# Changing a minibinder against a bacterial mobilisation domain-containing protein

The target was a bacterial mobilisation domain-containing protein.

Target sequence: MEKENKNRTRWLHLRLTTAEYEILQKQFSKSTCRKLSEYARKNLLQKPLVLKYRNESLDELMGELILTRKHLNAVGNNFNQAVKKLHTLNQIPEFKHWITVYELEKKVVYTAIDSIKKNIENLSQKWLQS

Starting binder sequence: SPGHDLLKQLMVQLIKLLAKNAKDGKELDGILDLARRAVEVLKKAIEEGLSVKEVAEELAAILKEKEEAFKDNPKLQQAAAKYRKIIEEIAKAH

Predicted starting complex, target first:
Amino acid sequence: MEKENKNRTRWLHLRLTTAEYEILQKQFSKSTCRKLSEYARKNLLQKPLVLKYRNESLDELMGELILTRKHLNAVGNNFNQAVKKLHTLNQIPEFKHWITVYELEKKVVYTAIDSIKKNIENLSQKWLQS
Amino acid sequence: SPGHDLLKQLMVQLIKLLAKNAKDGKELDGILDLARRAVEVLKKAIEEGLSVKEVAEELAAILKEKEEAFKDNPKLQQAAAKYRKIIEEIAKAH
């Protein structure tokens, strides 16, 4: 069995401008580290960066929320238009036909509401995990 | 940050509870608006380095607005109020 290698065997090479190097040296001189490489390594490993992929995940979640809201508004608008038509025709002798249309549109709204609740659950879980 | 993660968990729990008890499309629209704005606040926190206190205060303000928006559904109103108070205590602690 090979023993675990605790020596540092990998290199990281960076080019710095003179100004960047001077900033790094001033920061290093204020630290308790004895070598610049030690100081640089500790800073690289101890300070988390805001990661681009995390922001992209939140952007995708935002997009899904916007699309879900757009769908809800479209369904609601269609139902409202049906209700307005029913009110303008409320003195029509074929009242039974328009009640049937109203009940079908109401079913579409309730089905969409249930679907949107499930979407909110799924999106909330994605957000918790991101 | 553990504090930011706690605020996210609380908002996820609240959004799920509100969606479960929503009765119509107007309430669902309000819940979707809340979710969008909550995600925006936490995204802003990552991009601008907002403190736990600052995030909690922004979320609490949104929830206070939603308490009024949900006044016709006591289950939603009470849930929003309960979570707002918890978030306000987190802001005071930080």
């Amino acid at each position: 069995m090979e023993k675990e290698n605790k020596n540092r065997t990998r290199w990281l090479h960076l080019r710095l401008t003179t100004a960047e190097y001077e900033i790094l040296q001033k920061q290093f001189s204020k630290s308790t580290c004895r070598k610049l490489s030690e100081y640089a390594r500790k800073n690289l490993l101890q300070k988390p960066l805001v990661l681009k992929y995390r922001n992209e995940s939140l952007d995708e979640l935002m997009g899904e929320l916007i699309l879900t809201r757009k769908h809800l508004n479209a369904v609601g608008n269609n139902f409202n238009q049906a209700v307005k038509k029913l009110h303008t025709l409320n003195q029509i002798p074929e009242f039974k036909h328009w009640i049937t249309v109203y009940e079908l549109e109401k079913k579409v709204v309730y089905t969409a509401i249930d679907s949107i609740k499930k979407n909110i659950e799924n999106l909330s879980q994605k957000w918790l995990q991101s | 940050s553990p504090g930011h993660d706690l605020l996210k968990q609380l908002m996820v729990q609240l959004i799920k509870l509100l969606a479960k008890n929503a009765k119509d499309g107007k309430e669902l629209d309000g819940i979707l608006d809340l979710a969008r704005r909550a995600v925006e606040v936490l995204k802003k926190a990552i991009e601008e380095g907002l403190s736990v206190k600052e995030v909690a205060e922004e979320l609490a303000a949104i929830l206070k607005e939603k308490e009024e928006a949900f006044k016709d559904n006591p289950k939603l109103q009470q849930a929003a109020a309960k979570y707002r108070k918890i978030i306000e205590e987190i802001a005071k602690a930080h």

All structures and binding effects here were predicted by a model, and experiments might show otherwise.

## 1. I46K

I46, in the binder's second helix, rested against target V50 and was changed to lysine. Carrying I46K, the binder was predicted to bind worse than the starting design, which was retained. The variant had no reliable pose, but a charged side chain probably made a poor partner for valine.

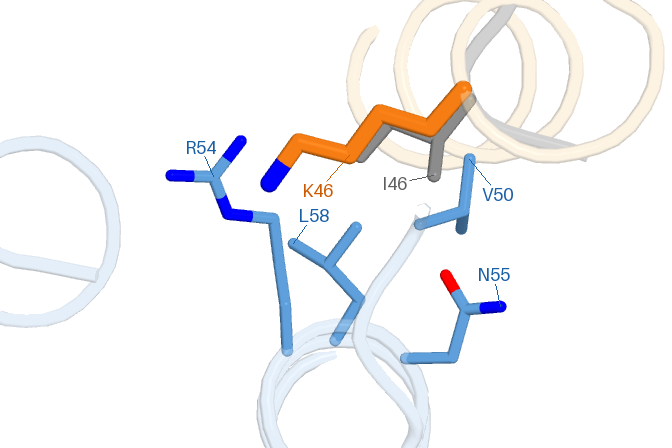
I46K overlaid on the earlier pose near target V50, R54, N55 and L58, with the old side chain gray, the new one orange and target residues blue. The close-ups each come from a single predicted structure, whose polar contacts are dashed; only those that persist from model to model count as bonds in the text.

## 2. D24I

Binder loop residue D24, which only grazed target I113, became isoleucine. In simulations of the complex, the D24I variant was predicted to bind less favorably than the starting design and was set aside. Its placement was uncertain. A branched, hydrophobic residue may have suited this loop less well than a small polar one.

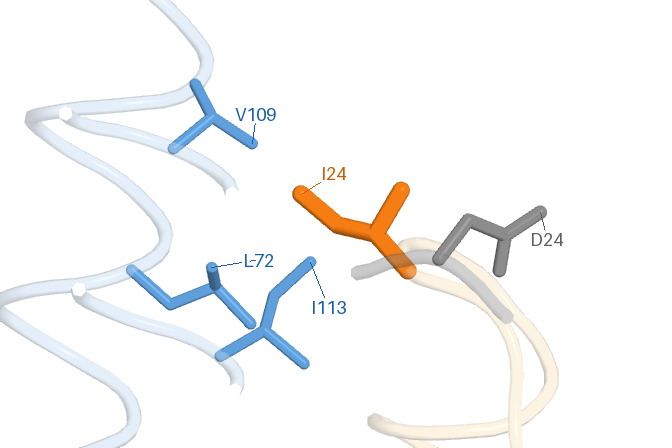
D24I beside target L72, V109 and I113.

## 3. K16S

Serine replaced K16 in the binder's first helix. The lysine had lain against target E121 and S124, forming a salt bridge with E121 and a hydrogen bond to Q125. The predicted binding outlook was negative, so K16 stayed. No dependable pose emerged, though serine's short reach and lack of charge were plausible causes.

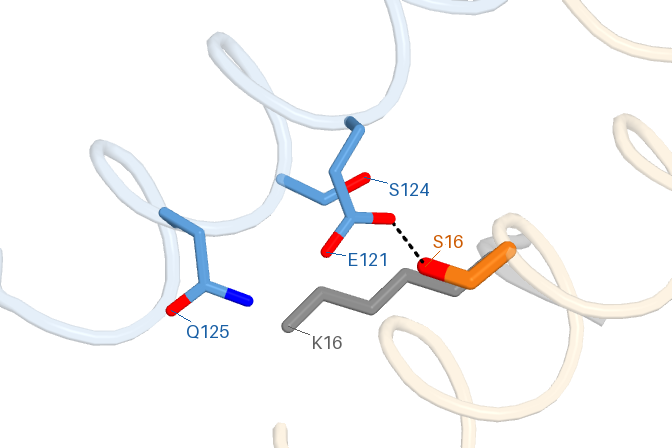
K16S beside target E121, S124 and Q125.

## 4. G25L

G25, early in the binder's second helix, made only faint contact with target L72 and I113 and was changed to leucine. With G25L in place, predicted binding rose, making this the best design so far. The leucine nestled against target L72, V109 and I113, probably covering a hydrophobic patch that glycine had left open. Elsewhere, binder D29 gained contact with target L72, and binder K8 added a hydrogen bond to the backbone of target L128.

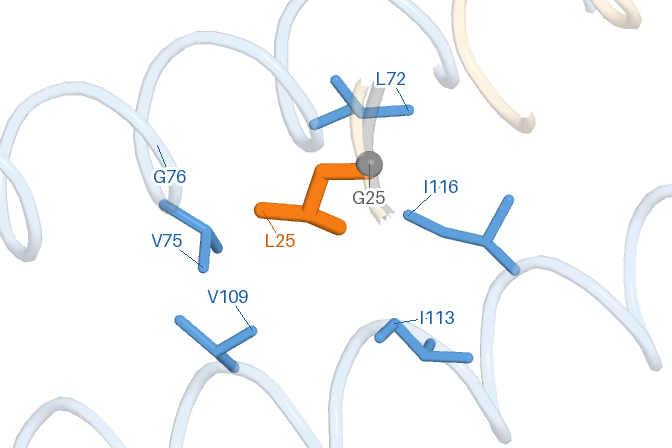
G25L among target L72, V75, V109, I113 and I116.

## 5. D29L

D29, in the binder's second helix, touched target R69 and L72 and formed a salt bridge with the arginine. It was changed to leucine. Carrying D29L, the binder was predicted to bind far worse than the best design so far, and the change was dropped. The pose was unresolved, but losing the charge pair with target R69 likely outweighed any hydrophobic gain near L72.

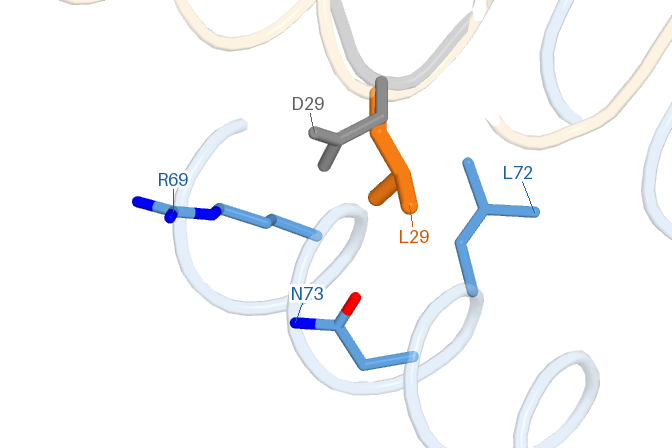
D29L beside target R69, L72 and N73.

## 6. E40D

E40, which met target M62 from the binder's second helix, was shortened to aspartate. In simulations, the E40D variant was predicted to bind about as favorably as the best design so far and was not adopted. D40 still reached target M62, while binder R36 traded contact with target I66 for M62. The length of this acidic side chain seemed to matter little.

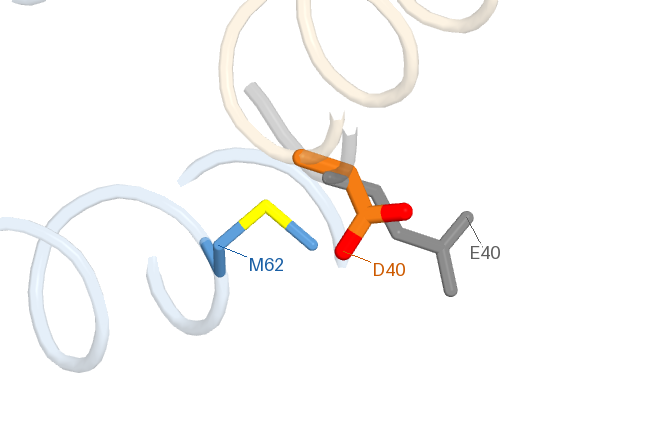
E40D beside target M62.

## 7. A35N

Asparagine replaced A35, which sat against target L65 from the binder's second helix. The computed binding outlook was strongly negative, and alanine was kept. The variant could not be placed reliably. A larger, polar amide probably fitted badly where a methyl group had met a hydrophobic surface.

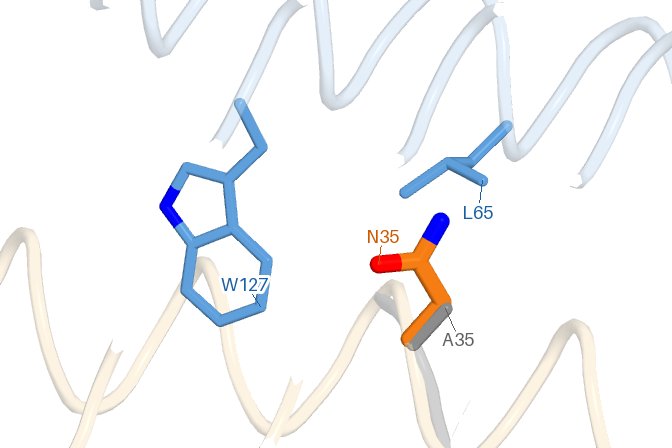
A35N overlaid on the earlier pose near target L65 and W127.

## 8. E47L

E47, late in the binder's second helix, touched target N55 and was changed to leucine. With E47L in place, predicted binding stayed about level, leaving the best design so far unchanged. Leucine also touched target N55, and binder I46 gained contact with target R54. Neither charge nor hydrophobicity appeared to offer a clear advantage here.

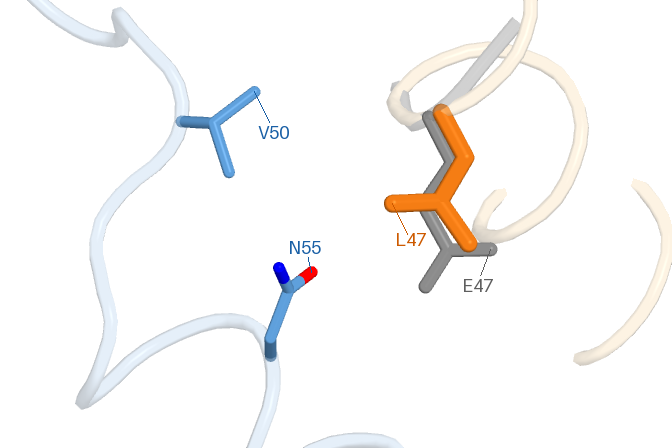
E47L beside target V50 and N55.

## 9. L32F

L32, in the binder's second helix, fitted against target T68, R69 and I120 and became phenylalanine. Carrying L32F, the binder was expected to bind far worse than the best design so far, so leucine stayed. There was no trustworthy pose to inspect. Since both residues are hydrophobic, the ring's bulk and rigid shape were the likely problem.

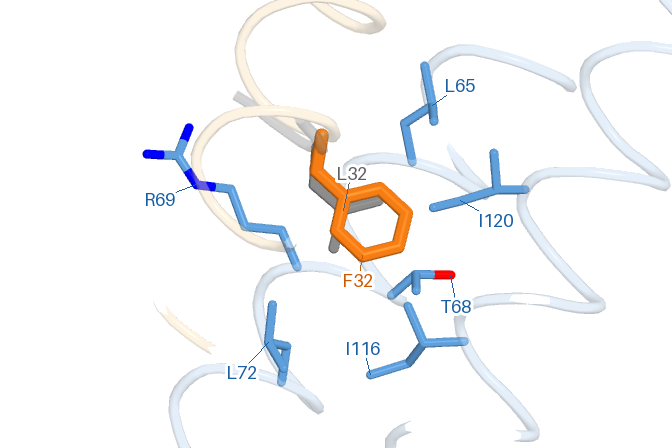
L32F among target L65, T68, R69, L72, I116 and I120.

## 10. A38Q

A38, in the binder's second helix, lay against target W127 and was changed to glutamine. In the modelled complex, the A38Q variant was predicted to bind less favorably than the best design so far and was discarded. Q38 still touched target W127, but binder K8 lost its hydrogen bonds to the backbone of target W127 and L128, along with its packing against L128. The longer side chain may have disturbed the fit around the target's C-terminal end.

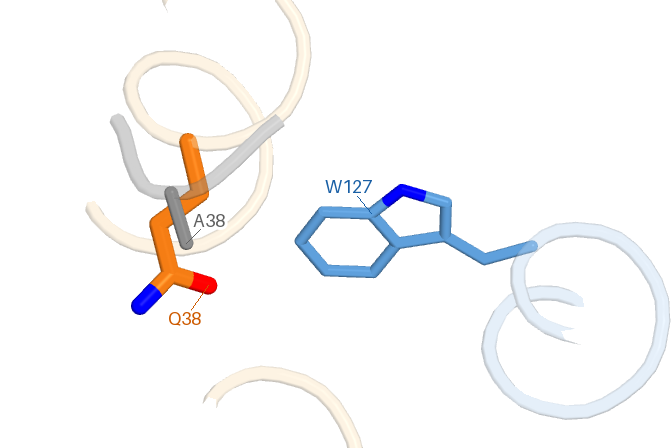
A38Q beside target W127.

## 11. D29Q

Binder D29, the salt-bridge partner of target R69 and a neighbor of L72, was changed to glutamine. The predicted binding outlook was negative, and aspartate remained. The pose was uncertain, but glutamine is polar without being charged. Together with D29L, this suggested that the negative charge itself mattered.

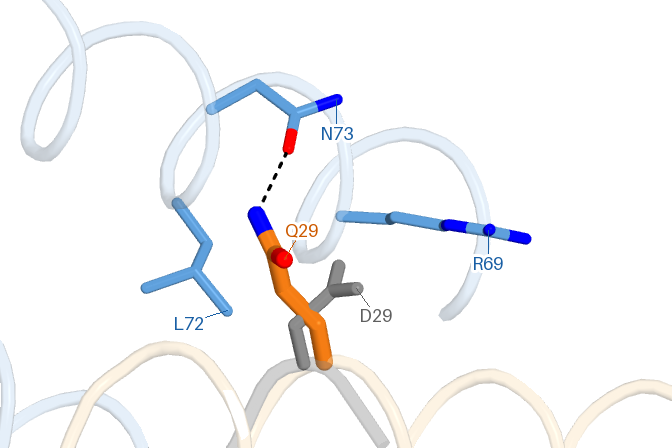
D29Q beside target R69, L72 and N73.

## 12. D24N

Asparagine replaced D24, the binder loop residue that brushed target I113. With D24N in place, computed binding held roughly steady, and the change was not carried forward. N24 made the same marginal contact, and binder I46 picked up target R54. Set beside D24I, this hinted that the loop favored a small polar residue, charged or not.

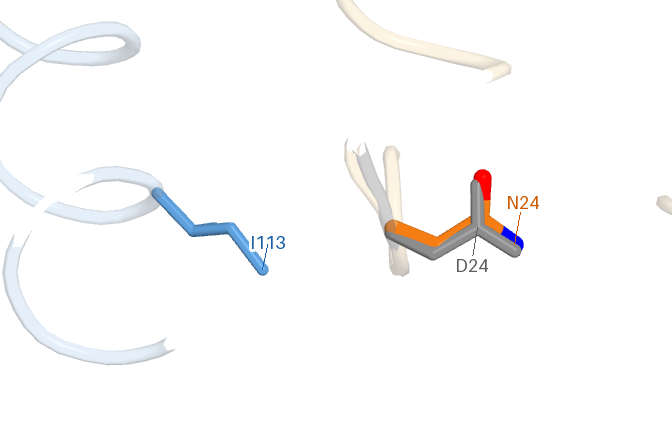
D24N beside target I113.

## 13. L28P

L28, in the binder's second helix, pressed against target I113 and I116 and became proline. Carrying L28P, the binder was predicted to bind far worse than the best design so far, and leucine was retained. No reliable pose was obtained. Proline lacks the backbone hydrogen that helices use for bonding, so it probably distorted the helix while also removing hydrophobic contact.

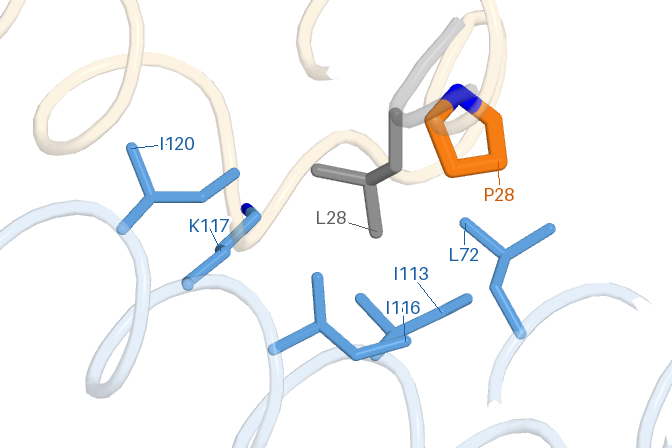
L28P overlaid on the earlier pose near target L72, I113, I116, K117 and I120.

## 14. K43N

K43, in the binder's second helix, lay along target L58 and formed a salt bridge with D59. It was changed to asparagine. In simulations, the K43N variant was predicted to bind less favorably than the best design so far and was dropped. N43 kept the contact with target L58 but lost the salt bridge, the likeliest cause. Binder R36 also left target L65 and I66, and binder K8 lost its hydrogen bond to the backbone of target L128.

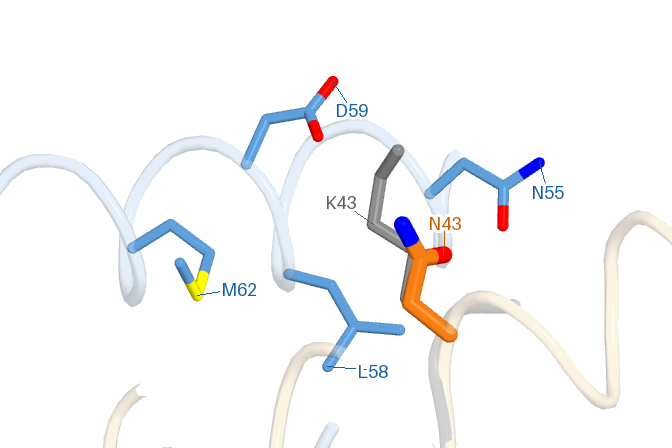
K43N beside target N55, L58, D59 and M62.

## 15. K8Q

Glutamine replaced K8 in the binder's first helix. The lysine had rested on target W127 and L128 and hydrogen-bonded to the backbone of W127, L128 and S130. The modelled binding outlook was negative, so K8 stayed. The new contacts were uncertain, but a shorter, neutral amide probably engaged those backbone oxygens less well.

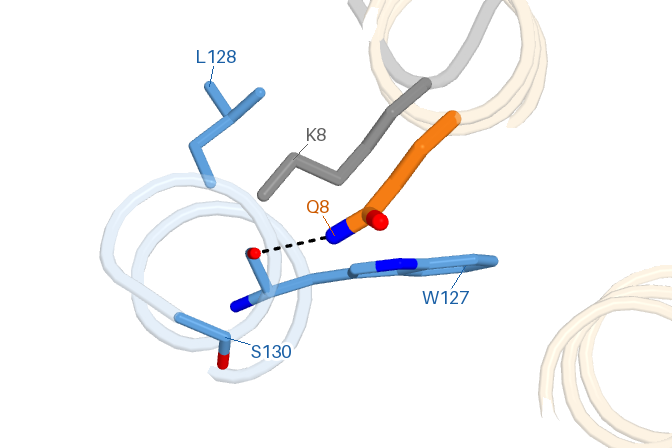
K8Q beside target W127, L128 and S130.

## 16. R36I

R36, in the binder's second helix, touched target L65 and I66 and sat near target R69. It was changed to isoleucine. With R36I in place, predicted binding rose sharply, and this design, which also carried G25L, became the best so far. I36 touched the same hydrophobic residues. The gain likely came from removing repulsion between the arginines while preserving that packing.

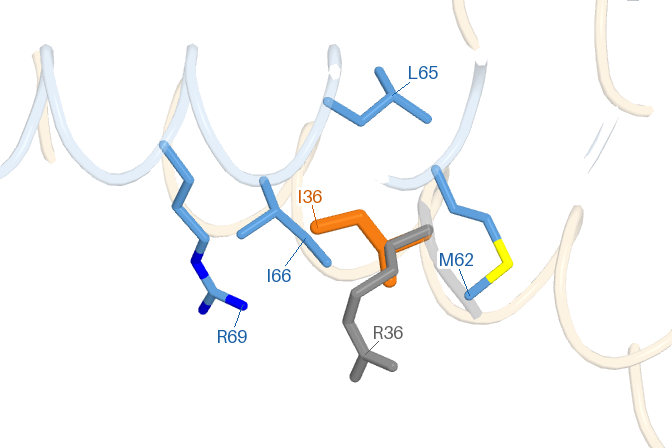
R36I among target M62, L65, I66 and R69.

## 17. L25W

Binder L25, seated against target L72, V109 and I113, was enlarged to tryptophan. Carrying L25W, the binder was predicted to bind far worse than the best design so far, so leucine was kept. The ring touched target L72 and G76 but no longer V109 or I113, suggesting it was too large for leucine's niche. Nearby, binder L28 gained contact with target K117, and binder D29 exchanged packing against target L72 for a hydrogen bond to N73.

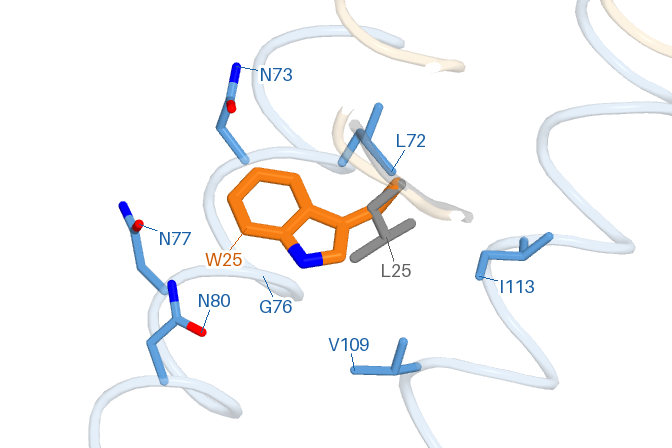
L25W among target L72, N73, G76, V109 and I113.

## 18. M11R

M11, in the binder's first helix, leaned on target W127 and became arginine. From the simulations, the M11R variant was expected to bind less favorably than the best design so far and was set aside. R11 still touched target W127. Binder Q9 lost target L128, while binder I36 and L42 gained target M62 and L58, respectively. These mixed shifts did not explain the result, though partly burying a charge may have been costly.

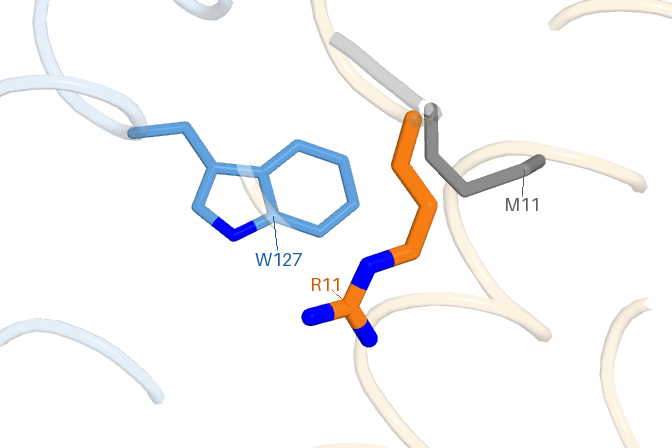
M11R beside target W127.

## 19. K16S

Binder K16, still in contact with target E121, S124 and Q125, was changed to serine again, now alongside G25L and R36I. The predicted binding outlook was negative, and lysine remained. S16 hydrogen-bonded to target E121, which apparently could not replace the lost salt bridge, packing and hydrogen bond to target Q125.

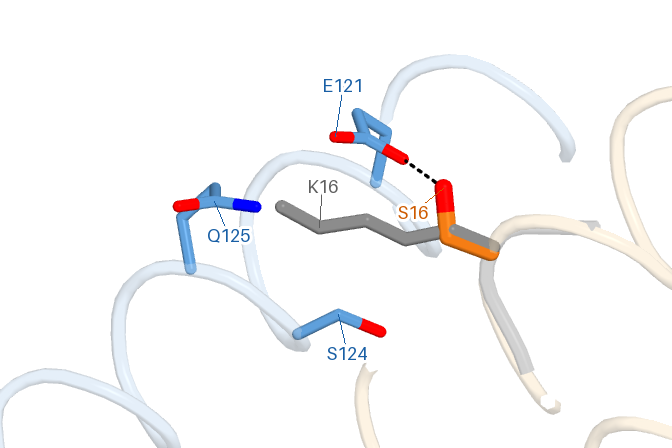
K16S with target E121, S124 and Q125.

## The best design and what the predictions favored

The best design overall carried G25L and R36I. It had a confidently modelled interface and was predicted to bind far better than the starting design.

Final binder sequence: SPGHDLLKQLMVQLIKLLAKNAKDLKELDGILDLAIRAVEVLKKAIEEGLSVKEVAEELAAILKEKEEAFKDNPKLQQAAAKYRKIIEEIAKAH

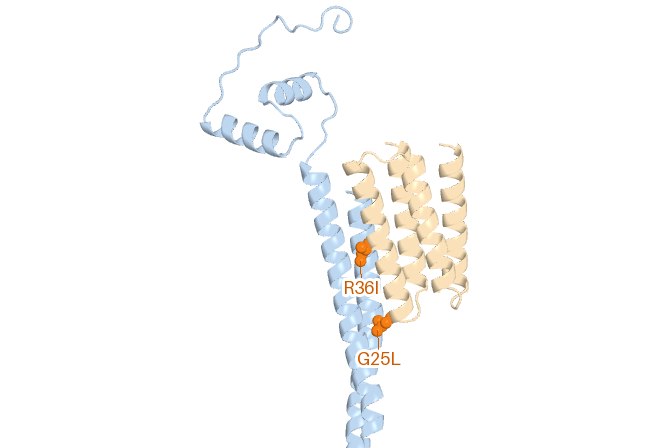
The whole final complex, with the target pale blue, the binder pale orange and the side chains that differ from the start as orange spheres.

The predictions favored medium-sized aliphatic side chains along the binder's second helix: leucine at 25 against target L72, V109 and I113, leucine at 28 and 32 toward target I116 and I120, and isoleucine at 36 against target L65 and I66. Alanine suited binder positions 35 and 38, and methionine suited position 11 beside target W127.

Around this core, they favored complementary charges and hydrogen bonds: binder D29 with target R69, binder K16 with target E121, binder K43 with target D59, and binder K8 with the target's C-terminal backbone. Binder positions 40 and 47 tolerated the changes tried, and 24 accepted another small polar residue.

They disfavored aromatic bulk at binder positions 25 and 32, proline at 28, larger polar residues at 35 and 38, isoleucine at 24, positive charge at 11, 36 and 46, and neutral replacements at 8, 16, 29 and 43.